The binder covered a surface of glyoxalase formed by several β-strands and neighboring loops, where aromatic and aliphatic side chains lay among polar and charged ones. The binder itself was a helical miniprotein of 80 residues. All structures and binding outcomes described here were computed rather than measured.

Target sequence: MPRVVHFEINADDPARAAAFYEKVFGWQIKKWEGPADYWLVTTGEQGQPGIDGGIMRRMDPHAGTYNTVDVPSVDEYTAKIKEMGGEVIMGKRSVPGVGWMAYCTDTEGNVFGLMEEDPSAE

Starting binder sequence: PSYVEQLYLALMREIGTKDPIAMKLILAMMADLSAVKRGALGKESARWAIGVLKHVVDREAPKDEDAKNALEEVKKEFLS

Each candidate was made from, and compared with, the working design, meaning the best binder up to that point.

## Candidate 1: A28R

The A28R variant looked like a far better binder in the predictions and became the working design. The starting binder could not be placed reliably on the target. With the mutation, R28 in helix 2 formed a salt bridge with target E8, hydrogen-bonded to N10 and packed against M56, Y66 and Y103. Arginine probably suited this site because its long stem could lie along hydrophobic groups while its charged tip reached polar partners.

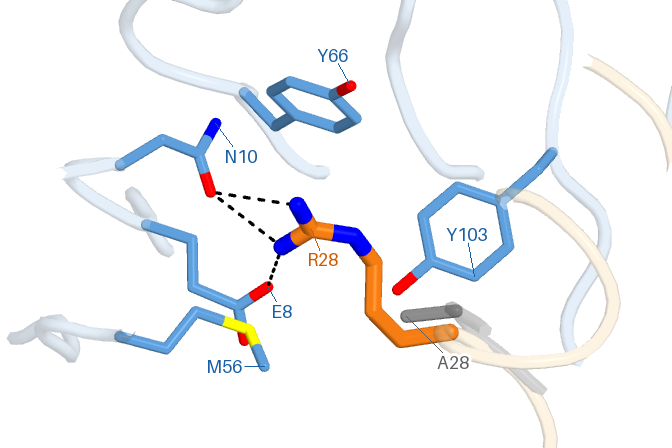
A28R is shown with the old side chain in gray, the new one in orange and target E8, N10, M56, Y66 and Y103 in blue. Here and below, any dashes link polar atoms that lie close in one sampled model; the text counts only contacts that most of the models share.

## Candidate 2: W48K+V56I

The predicted result for W48K+V56I was a gain, and both helix 3 mutations were kept. W48 had rested against target R57 and M59, whereas K48 retained M59 and hydrogen-bonded to the R58 backbone. Position 56 touched target P35 before and after. Binder M29, D32 and S45 also gained contacts with target M59, suggesting a closer fit along that loop, although neither mutation was tested alone.

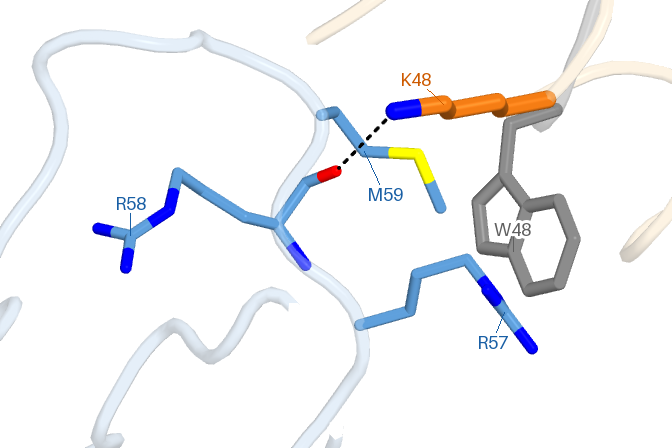
W48K is shown beside target R57, R58 and M59.

## Candidate 3: Y8E+T17F

Y8E+T17F appeared to impair predicted binding and was dropped. In helix 1, the glutamate paired with target R93, but the tyrosine's hydrogen bond to the S94 backbone disappeared, as did the salt bridge from binder E5 to R93. In the following loop, F17 extended its contact from target P96 to G97 and E122. Merely exchanging one salt bridge for another may have brought little benefit, but the loss could not be assigned to either mutation.

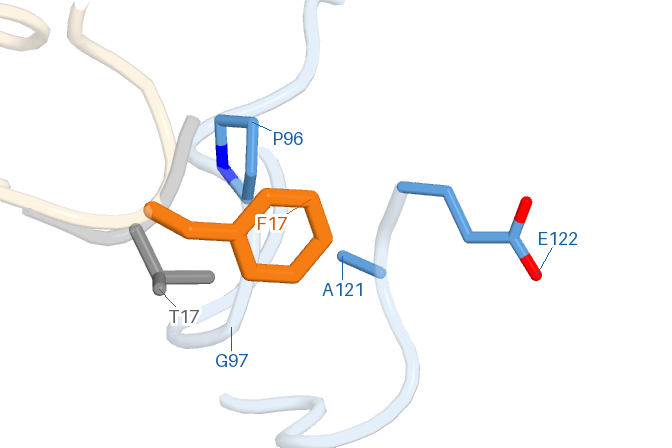
T17F is shown with target P96, G97, A121 and E122.

## Candidate 4: G16V

When G16V was examined, modelled binding was greatly diminished, so glycine stayed. This loop residue had only grazed target P96, yet the variant had no reliable placement. Glycine may have permitted a backbone turn that the branched valine could not adopt.

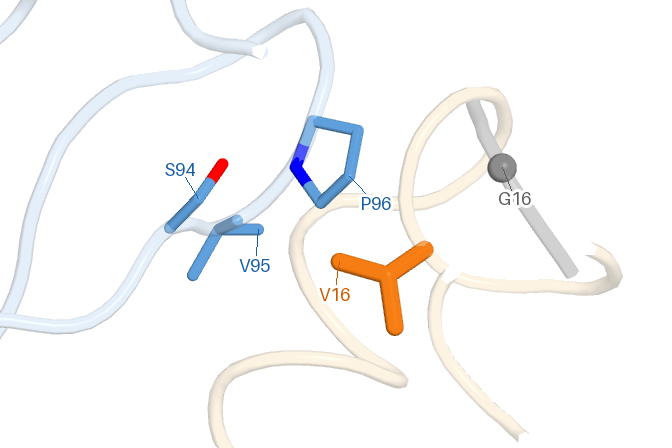
G16V is overlaid on the earlier pose near target S94, V95 and P96.

## Candidate 5: R28I

R28I left predicted affinity far below that of the working design and was rejected. Isoleucine still touched target M56 and Y103 but lost E8, N10 and Y66. Binder K24 took up a salt bridge with target E8, apparently an inadequate substitute for the arginine network.

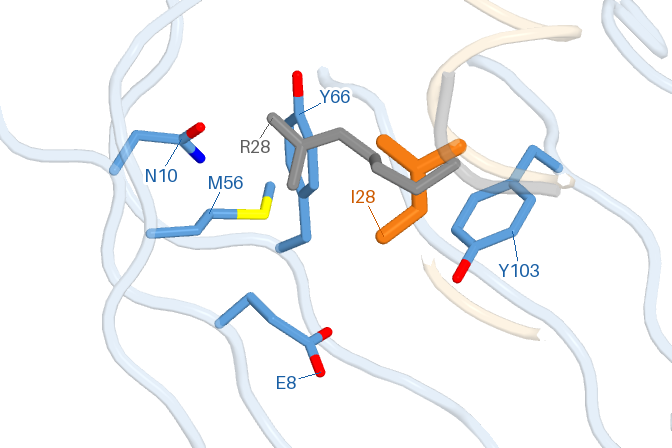
R28I is shown among target E8, N10, M56, Y66 and Y103.

## Candidate 6: L25Y+L27W

The L25Y+L27W change seemed to hurt predicted binding severely and was discarded. In helix 2, L25 had contacted target W32, Y38 and M56, while L27 had met M90, R93 and M101. No dependable complex emerged for the variant, perhaps because one or both aromatic rings were too bulky.

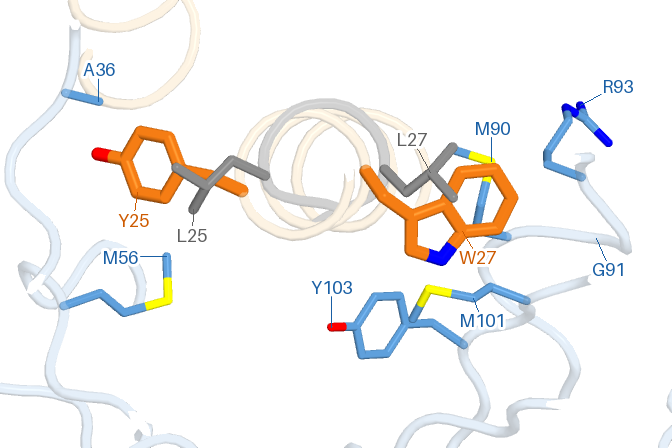
L25Y+L27W is shown with target A36, M56, M90, R93, M101 and Y103.

## Candidate 7: R28Q

The R28Q variant looked like a much worse binder in the model and was set aside. Of the arginine's target contacts, glutamine preserved only Y103. Although polar, it was shorter and uncharged, which probably explained its failure to engage target E8 and N10.

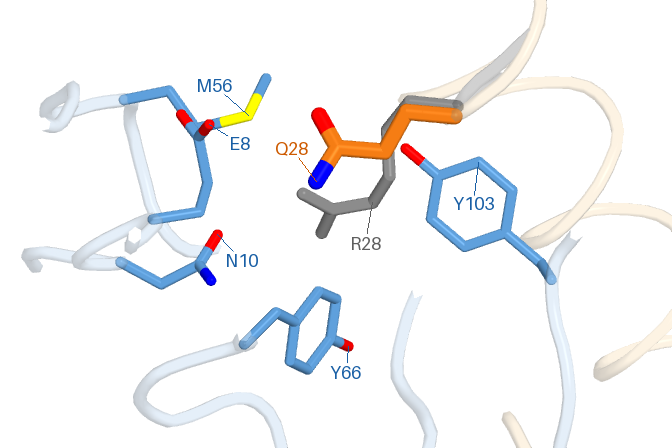
R28Q is shown with target E8, N10, M56, Y66 and Y103.

## Candidate 8: R28L+A31L

The computed verdict on R28L+A31L was a large loss, and neither mutation was kept. L28 maintained packing against target M56, Y66 and Y103, and L31, a helical turn away, added target I89 and M90 to its Y103 contact. This hydrophobic packing apparently could not replace the missing bonds to target E8 and N10.

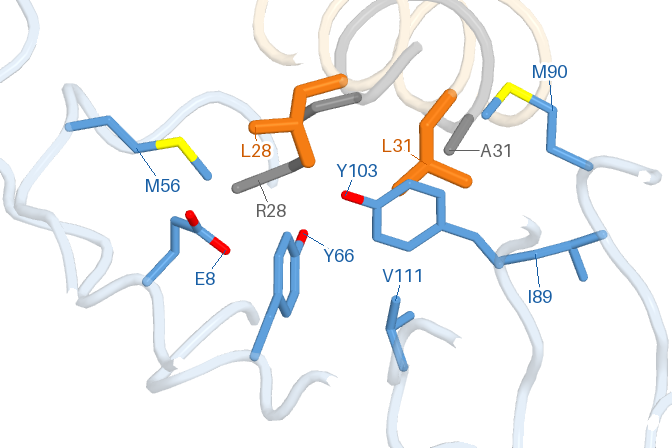
R28L+A31L is shown with target E8, M56, Y66, I89, M90 and Y103.

## Candidate 9: I21F

I21F appeared to weaken modelled binding, so isoleucine remained. Near the start of helix 2, I21 had touched target W32, Y38 and L40. Phenylalanine kept the aromatic neighbors but lost L40, suggesting that a flat ring fitted less well than a branched chain.

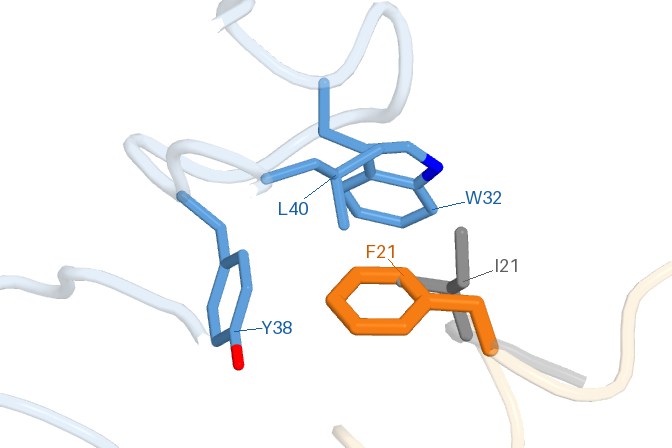
I21F is shown beside target W32, Y38 and L40.

## Candidate 10: L25K+R28A

L25K+R28A was examined next, and predicted binding fell sharply. The variant could not be positioned with confidence and was dropped. It removed the arginine network around target E8 and put a charge where leucine had met target W32, Y38 and M56. Either change could have contributed.

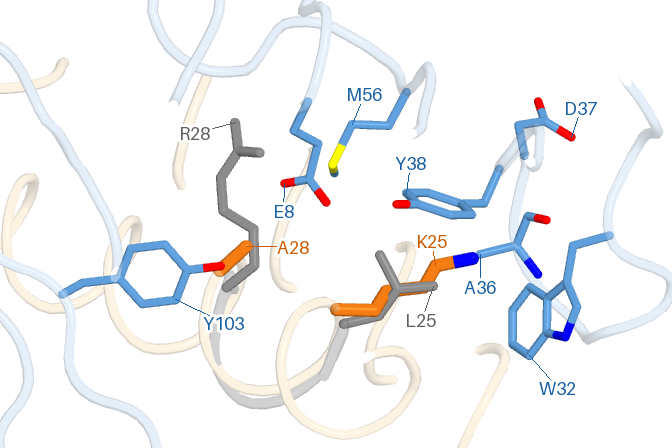
L25K+R28A is overlaid on the earlier pose with target E8, W32, Y38, M56 and Y103.

## Candidate 11: M12K+A35L

With M12K+A35L, predicted affinity improved, and both mutations joined the working design. In helix 1, M12 had touched only target P96. K12 kept that contact, packed against E122 and hydrogen-bonded to S94 and the E122 backbone. In helix 2, L35 reached target I89, where alanine had made no lasting contact. Both the polar bonds and the added hydrophobic packing plausibly helped, but their effects were not separated.

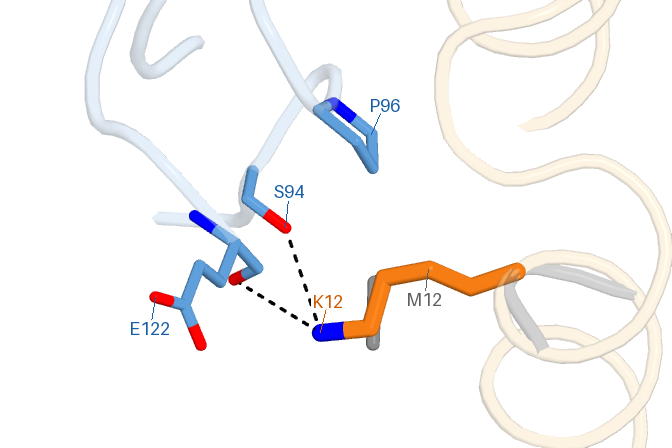
M12K is shown with target S94, P96 and E122.

## Candidate 12: T17M

The T17M change seemed to do little to predicted binding and was not adopted. Methionine kept the loop's contact with target P96 and added G97, apparently too marginal an addition to matter.

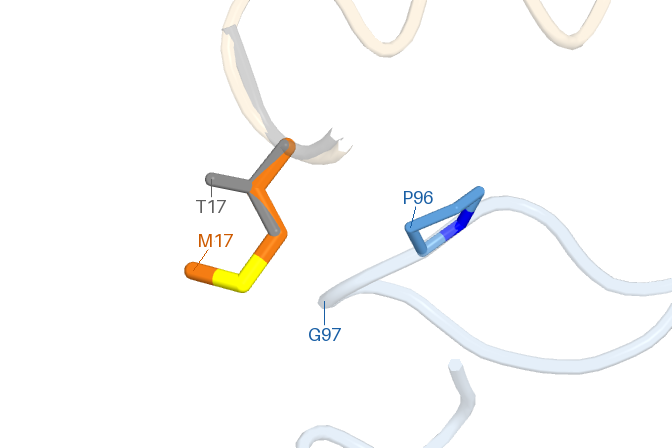
T17M is shown beside target P96 and G97.

## Candidate 13: L35K+R38A

The L35K+R38A variant looked far worse in the predictions and was rejected. Both original helix 2 residues had packed against target I89, and R38 had also formed a salt bridge with E87 and a hydrogen bond to the V88 backbone. The variant lacked a reliable binding mode, possibly because it removed those bonds while placing a charge beside a hydrophobic side chain.

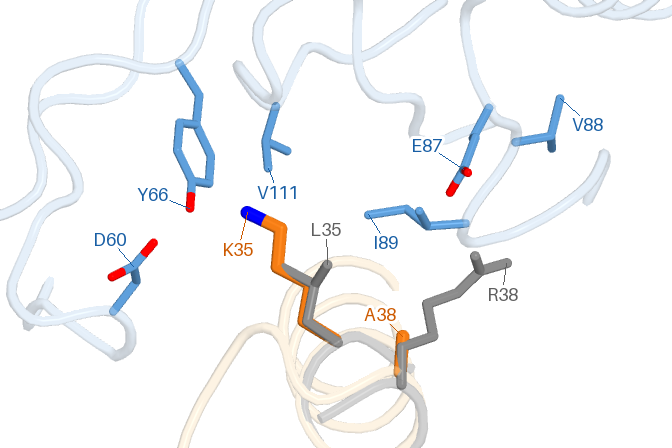
L35K+R38A is overlaid on the earlier pose near target Y66, E87, V88, I89 and V111.

## Candidate 14: R28T+A31W

The prediction for R28T+A31W was a large loss, leaving the working design unchanged. T28 touched target M56 and hydrogen-bonded to Y103, while W31 added target Y66 and V111 to its I89 and Y103 contacts. Position 28 again lost target E8 and N10, a likely cause, although the tryptophan's own effect remained unknown.

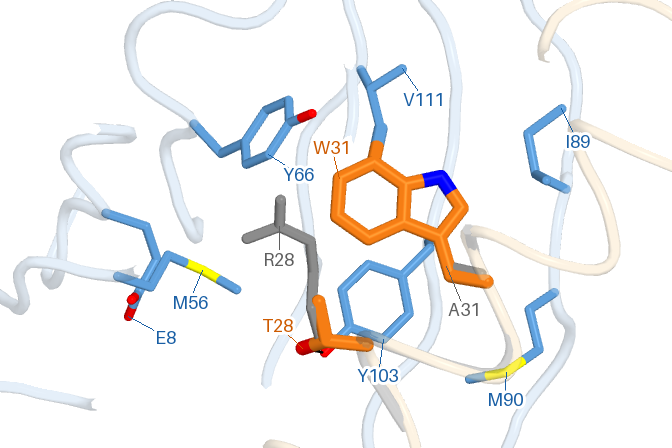
R28T+A31W is shown with target E8, M56, Y66, I89, Y103 and V111.

## Candidate 15: D32T+S45A

D32T+S45A appeared to leave computed binding about the same and was not carried forward. In helix 2, T32 lay against target M59 as aspartate had. In helix 3, A45 lost the serine's hydrogen bond to the M59 backbone, while binder L25 regained target W32. That hydrogen bond therefore seemed dispensable in this setting.

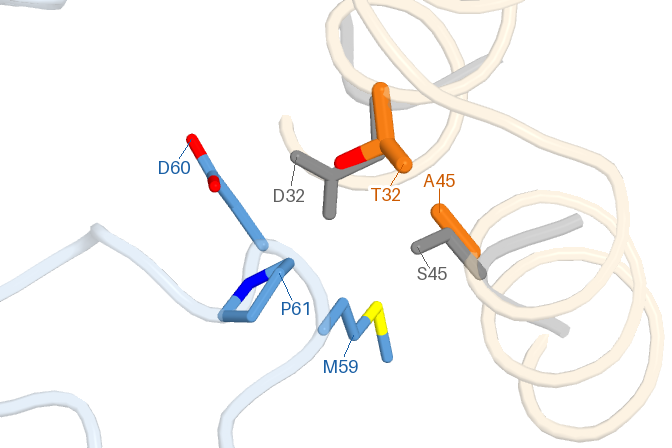
D32T+S45A is shown with target M59, D60 and P61.

## Candidate 16: L25K+K48A

When L25K+K48A was examined, predicted binding was greatly reduced, and the pair was discarded. L25 had packed against target M56, and K48 had engaged the R58 backbone and M59. The variant gave no trustworthy complex. Both candidates containing L25K fared badly, suggesting that charge was unwelcome there, but each carried a second mutation.

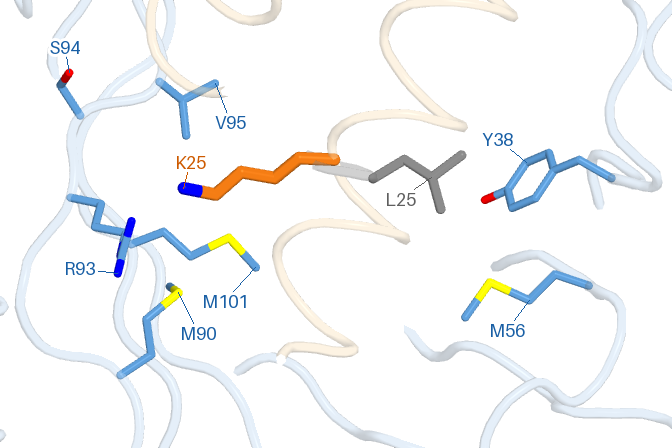
L25K is shown with target Y38, M56, M90, R93, V95 and M101.

## Candidate 17: L41V

With L41V, predicted affinity was roughly retained, and leucine stayed in the working design. Either side chain at this loop position touched target D60, so leucine's extra length seemed unimportant.

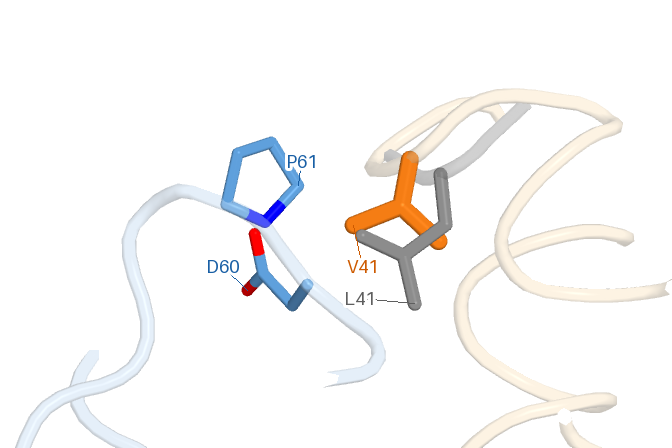
L41V is shown beside target D60 and P61.

## The final design and its interface

Candidate 11 was the best overall. It carried M12K+A28R+A35L+W48K+V56I and was predicted to bind far better than the starting design.

Final binder sequence: PSYVEQLYLALKREIGTKDPIAMKLILRMMADLSLVKRGALGKESARKAIGVLKHIVDREAPKDEDAKNALEEVKKEFLS

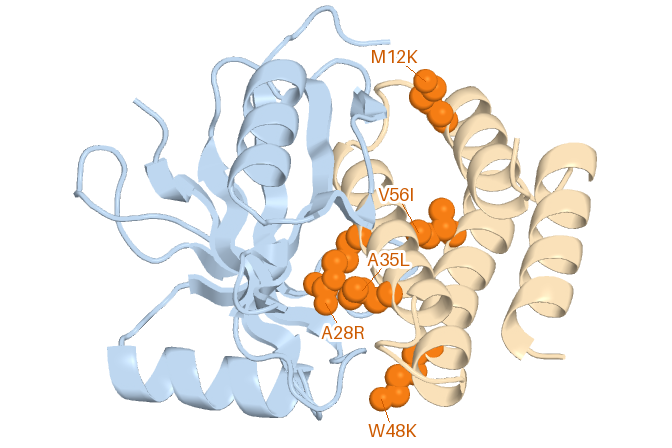
The final complex is shown with the target in pale blue, the binder in pale orange and side chains that differ from the start as orange spheres.

The predictions favored an interface built on binder helix 2, with arginine at position 28 reaching target E8 and N10 across M56, Y66 and Y103. Around it, they favored aliphatic side chains: I21 against target W32 and L40, L25 against M56, L27 against M90 and M101, and L35 against I89. Polar binder residues flanked this core, with R38 at target E87, E5 and Y8 at R93, K12 at S94 and E122, and K48 at the R58 backbone. Much of the support for these surrounding positions came from paired mutations or contacts alone.

Binder positions 32, 41 and 45 tolerated modest changes, and position 17 accepted methionine. The predictions argued against replacing R28, putting valine at G16 or putting phenylalanine at I21. With less certainty about the individual mutations, they also disfavored bulky rings at positions 25 and 27, lysine at the hydrophobic positions 25 and 35, and removal of R38.